How does a small helical protein grip a surface that mixes exposed aromatic and aliphatic side chains with a scattering of arginines? Nonpolar groups need close-fitting cover, while charged ones need a partner or access to water. Our target, a bacterial HTH cro/C1-type domain-containing protein, poses both problems.

Target sequence: MLHTEKKSEKVAVCFQVPADKLEDIKRIVACLGGQETDSSTEDWRDSFPERHPGIVLRGLRTRDNLTQSLLAKRTGMLQSHISEMEHGSRPIGKTIAKKFAQVFNTDYKIFL

Starting binder sequence: MSIDDIKNEKDFKKYIKEEIKRFKSKGKELTYKKMVIIFQGIVYALFKEPSEKYEKIIVKVYKNQ

All structures here are computer predictions, and every outcome is computed from the modelled interface rather than measured.

The binder has three helices. Helix 1 meets target Arg63, helix 2 runs across the site from target Ser47 to Ile110, and helix 3 covers target Trp44 and Phe48. Substitutions always refer to the binder. Each candidate is compared with the baseline, the best design so far.

## Candidate 1: position 44

Y44Q is predicted to be tolerated, ranking about level with the start. In helix 2, Tyr44 lies against target Arg51, His52, Pro53, Ile55 and Val56. Glutamine gives up Pro53 and Ile55 but hydrogen-bonds to the His52 backbone. Around target Arg51, a backbone hydrogen bond from binder Phe47 appears, while the Glu55 salt bridge and Pro50 contact disappear. Gains and losses plausibly cancel, and the baseline stays.

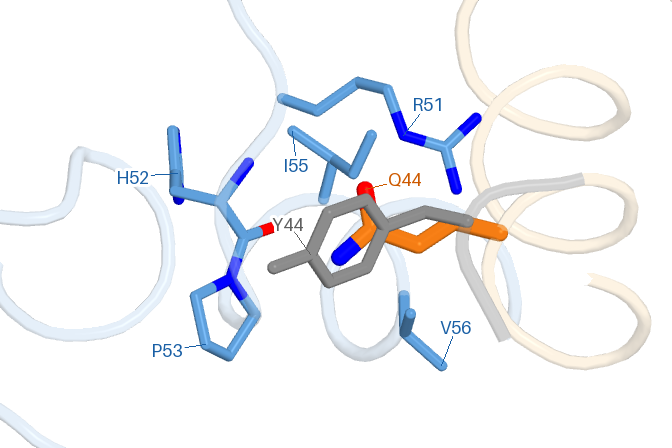
Y44Q beside target Arg51, His52, Pro53, Ile55 and Val56, with the old side chain gray, the new one orange and target residues blue. The close-ups each come from a single predicted structure, whose polar contacts are dashed; the discussion ignores those that don't recur across predictions.

## Candidate 2: position 45

A45F ranks far lower and is dropped. Ala45, in helix 2, rests against target Val56 and Ile110, whereas phenylalanine keeps only Ile110. A nonpolar ring suits these neighbors chemically, so the likely trouble is its size.

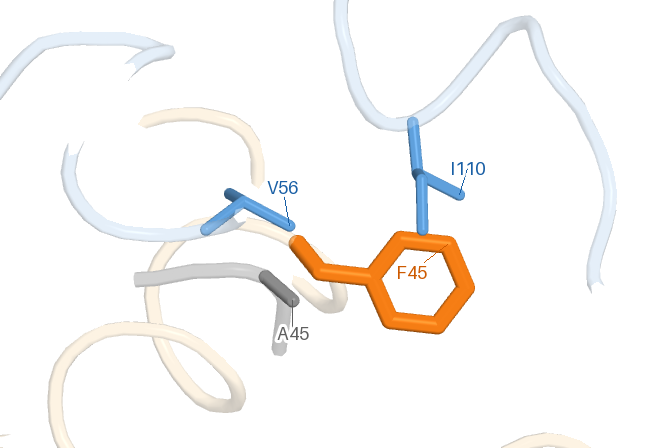
A45F with target Val56 and Ile110.

## Candidate 3: position 38

With I38V, predicted affinity decreases sharply. Both side chains contact target Thr62 and Arg63 from helix 2, but the binder now adopts a different pose. The contacts alone do not explain the loss; isoleucine's extra carbon may help seat the helix. Ile38 stays.

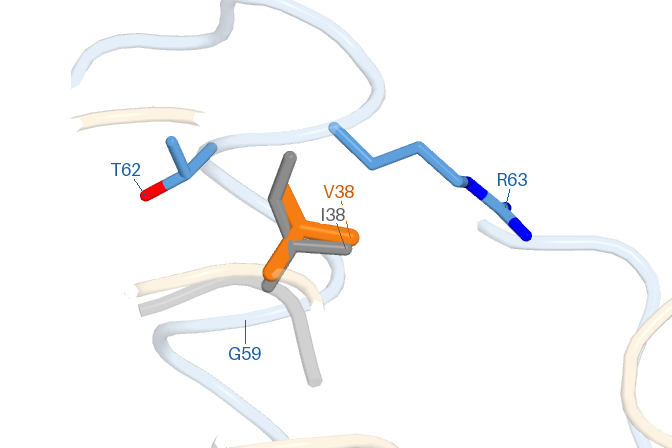
I38V near target Gly59, Thr62 and Arg63, with the old binder laid onto the new pose.

## Candidate 4: position 32

Y32E comes out behind in the prediction. Tyr32, in helix 2, lies against target Ser47 and hydrogen-bonds to it. Glutamate loses both interactions and touches target Trp44 instead. A flexible, charged side chain is probably a poor replacement for a broad ring here, and tyrosine is retained.

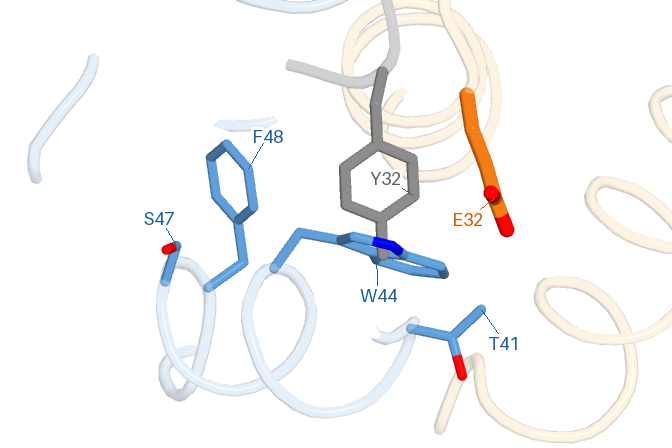
Y32E with target Thr41, Trp44, Ser47 and Phe48.

## Candidate 5: positions 4 and 63

D4L+K63R is expected to enhance affinity and becomes the baseline. Asp4, in a loop near the binder's N terminus, has no stable target contact, while leucine reaches target Asp107. Removing a negative charge near that aspartate may help. In helix 3, binder Lys63 grazes target Ser39 and Ser40, and its replacement only grazes Ser40. Because the substitutions arrive together, neither can take the credit alone.

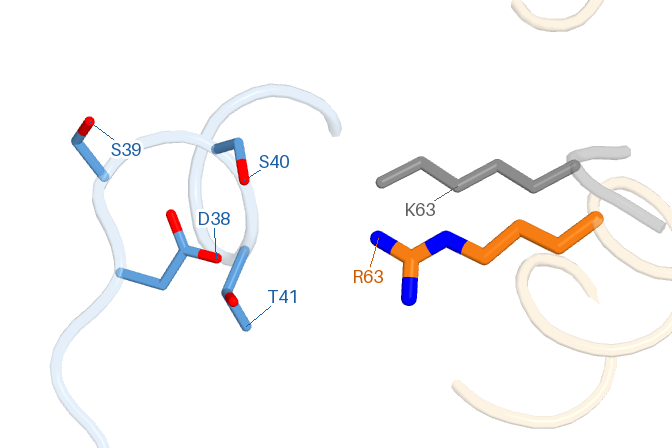
K63R near target Asp38, Ser39, Ser40 and Thr41.

## Candidate 6: positions 7 and 40

K7Y+Q40S is predicted to be severely damaging, and the binder can no longer be placed reliably. In the baseline, loop residue Lys7 makes no lasting contact, while Gln40 in helix 2 lies against target Phe48 and Ile55. Serine may be too short to fill that space, although the new tyrosine could also be responsible. Neither is kept.

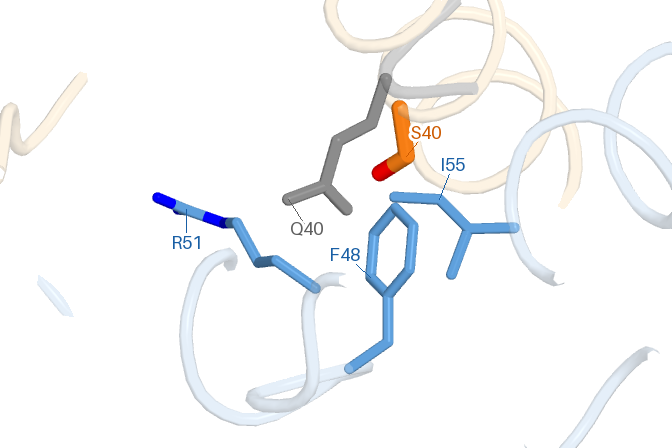
Q40S near target Phe48, Arg51 and Ile55, with the variant laid onto the earlier pose.

## Candidate 7: position 45

A45G ranks higher and joins the baseline. Glycine only brushes target Val56 and Ile110, where alanine makes firmer contact. Meanwhile binder Ile42 gains contact with target Leu60, and binder Lys48 loses its hydrogen bond to the target Lys109 backbone. Glycine usually costs a helix some stability, but here removing a methyl group may let helix 2 settle closer to the target.

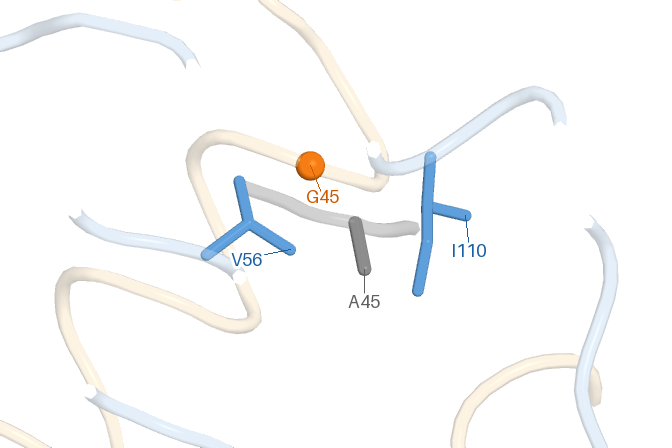
A45G with target Val56 and Ile110.

## Candidate 8: position 45

G45L is expected to reduce affinity greatly, and its binding pose is uncertain. Leucine brings a branched side chain to where glycine just skims target Val56 and Ile110. The series now reads consistently: glycine leads alanine, and both bulky residues fall far behind. We infer that there is almost no room here, and Gly45 remains.

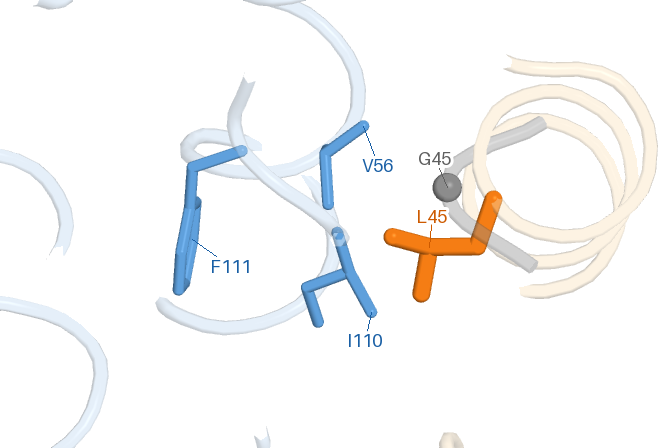
G45L near target Val56, Ile110 and Phe111, with the variant laid onto the earlier pose.

## Candidate 9: position 52

E52K comes out far behind in the prediction, with no dependable model of the complex. Glu52, in helix 3, leans against target Trp44 and forms a salt bridge with target Arg45. Lysine would replace that attraction with repulsion, a likely reason for the loss. The glutamate stays.

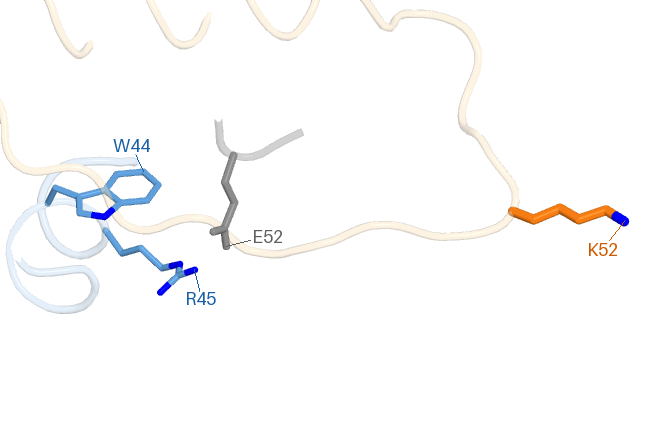
E52K near target Trp44 and Arg45, with the variant laid onto the earlier pose.

## Candidate 10: positions 32 and 55

Y32F+E55D leaves predicted affinity about the same and is not adopted. Phe32 keeps tyrosine's contact with target Ser47 and adds Phe48, suggesting that the ring matters more than the hydroxyl. In helix 3, Asp55 preserves glutamate's contacts with target Trp44 and Phe48 and its salt bridge to Arg51. Other changes are mixed: binder Ser51 gains a backbone hydrogen bond to target Arg51, binder Tyr44 loses target Val56, and binder Lys56 approaches the like-charged target Arg45.

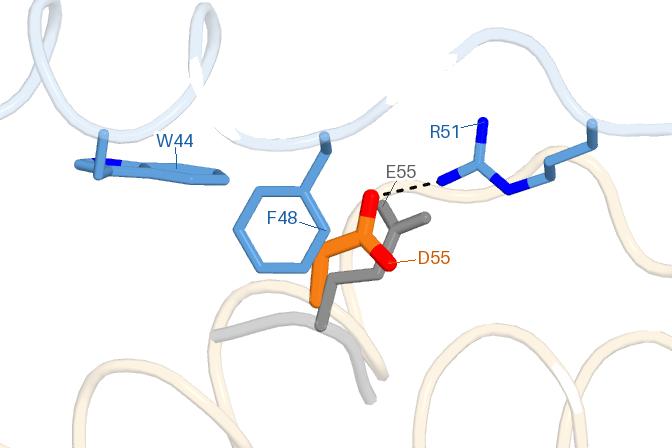
E55D with target Trp44, Phe48 and Arg51.

## Candidate 11: position 49

E49A ranks alongside the baseline, which is unchanged. Glu49, in the loop between helices 2 and 3, has only a glancing contact with target Arg51, and alanine has no persistent partner. An acid near an arginine seems to add little when the two hardly engage.

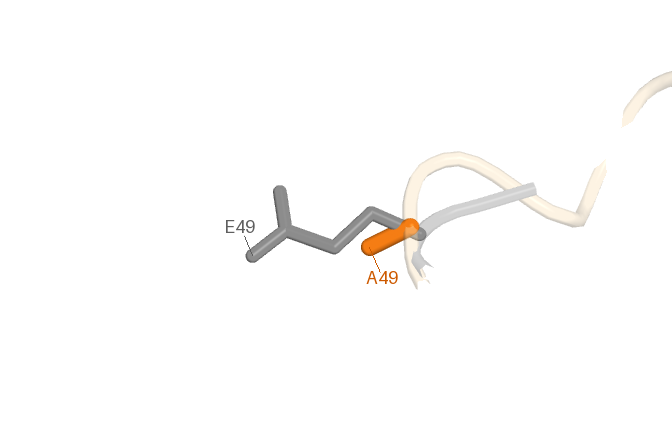
E49A, with no target residue close enough to be drawn.

## Candidate 12: positions 19 and 36

For E19N+V36I, predicted affinity decreases steeply and the binder's placement becomes unreliable. In the baseline, Glu19 of helix 1 lies against target Arg63, and Val36 of helix 2 against target Phe48. Asparagine removes charge and reach beside the arginine, while isoleucine may crowd the phenylalanine. Either could be at fault, and both are discarded.

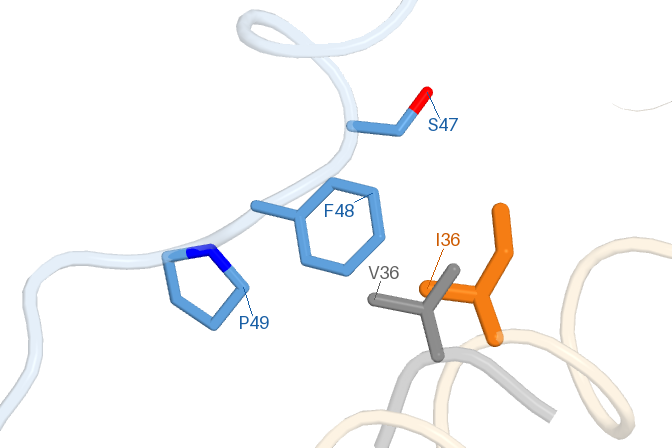
V36I near target Ser47, Phe48 and Pro49, with the variant laid onto the earlier pose.

## Candidate 13: positions 40 and 48

Q40M+K48Q is predicted to be tolerated, without displacing the baseline. Met40 keeps glutamine's contacts with target Phe48 and Pro49, trades Ile55 for Arg51, and loses the hydrogen bond to the Pro49 backbone. In the loop after helix 2, Lys48 hydrogen-bonds to the backbone of target Ile110 and Leu112, whereas Gln48 merely grazes Leu112. These hydrogen bonds appear dispensable in this pairing, though methionine's nonpolar contacts may be offsetting a cost.

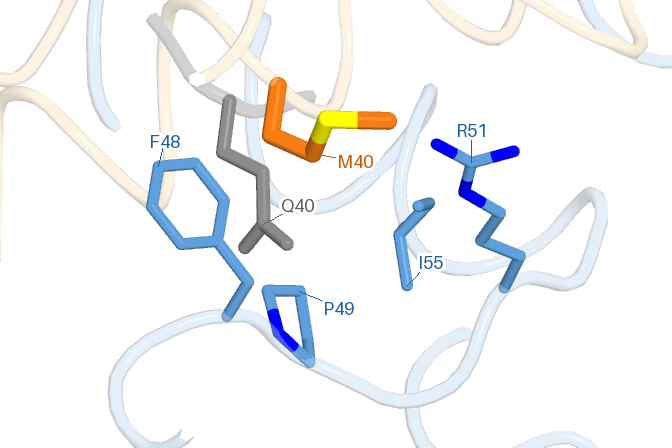
Q40M with target Phe48, Pro49, Arg51 and Ile55.

## Candidate 14: positions 19 and 52

E19R+E52L ranks much lower, yields no trustworthy pose and is set aside. Arg19 would put a positive charge beside target Arg63. Leu52 might still cover target Trp44 but cannot form a salt bridge with Arg45. The effects cannot be separated, although both fit the idea that these target arginines prefer acidic neighbors.

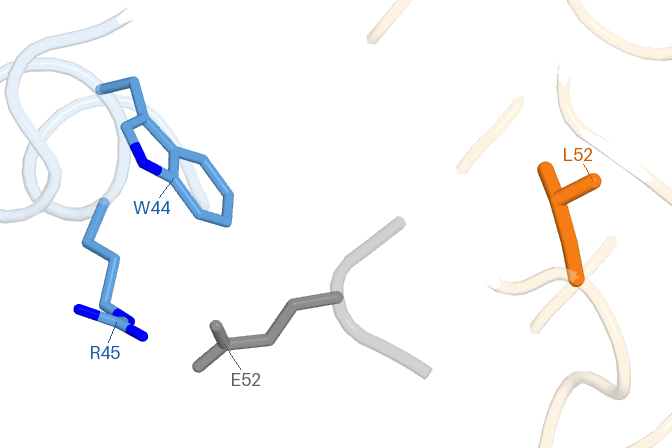
E52L near target Trp44 and Arg45, with the variant laid onto the earlier pose.

## Candidate 15: position 55

E55D alone makes no appreciable difference to predicted affinity. Like glutamate, aspartate touches target Trp44 and Phe48 and pairs with Arg51, so either acid appears to have enough reach. This also suggests that Y32F was roughly neutral in candidate 10. The baseline keeps Glu55.

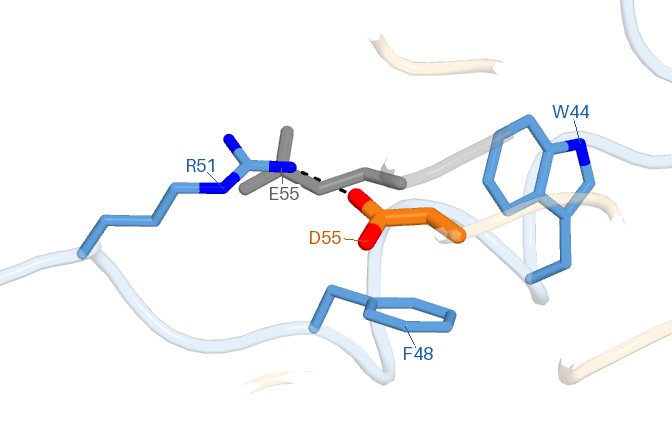
E55D on its own, with target Trp44, Phe48 and Arg51.

## Candidate 16: positions 44 and 56

Y44K+K56F is predicted to be highly damaging, leaving the pose in doubt. Lys44 would replace the ring that spans target Arg51, His52, Pro53, Ile55 and Val56, bringing positive charge near the arginine. In helix 3, Phe56 would put a rigid ring where flexible lysine touches target Trp44. Since neutral glutamine is tolerated at position 44, charge is a more plausible culprit there than loss of the ring, but Phe56 could equally be responsible. Neither is carried forward.

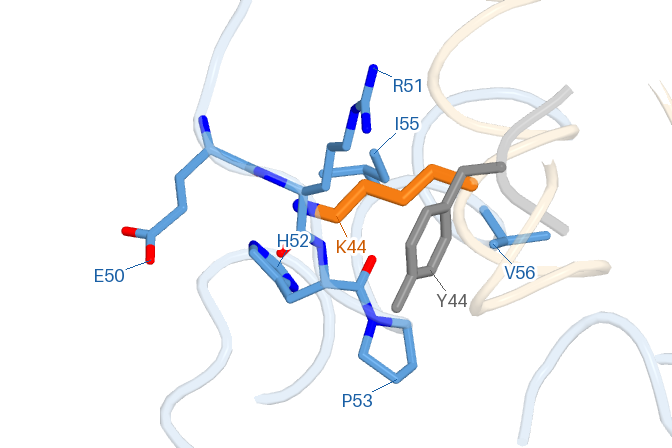
Y44K near target Glu50, Arg51, His52, Pro53, Ile55 and Val56, with the variant laid onto the earlier pose.

## What the target asks of a binder

The best design overall is candidate 7, carrying D4L+A45G+K63R. It ranks far higher than the start, and its interface is predicted with confidence.

Final binder sequence: MSILDIKNEKDFKKYIKEEIKRFKSKGKELTYKKMVIIFQGIVYGLFKEPSEKYEKIIVKVYRNQ

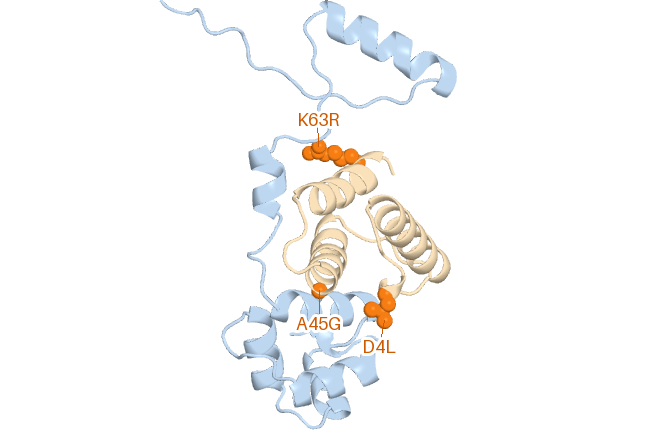
The final complex, with the target pale blue, the binder pale orange and side chains that differ from the start as orange spheres.

The predictions favor a closely fitted helix 2: an aromatic ring at binder position 32, isoleucine at 38, a long neutral side chain at 40, tyrosine or glutamine at 44, and glycine at 45, facing target Val56 and Ile110. Binder Val36, Ile58 and Val59 cover target Phe48, while Tyr15, Glu19, Arg22 and Phe23 gather around target Arg63.

They also favor glutamate at binder position 52, paired with target Arg45, and accept either acid at 55, beside target Arg51. Leu4 and Arg63 in the binder are supported only as a pair. The changes to avoid are bulk at position 45, shortening at 38, glutamate at 32 and charge reversal at 52. Positive charge at 19 or 44 and serine at 40 are also suspect, though that evidence comes only from paired substitutions.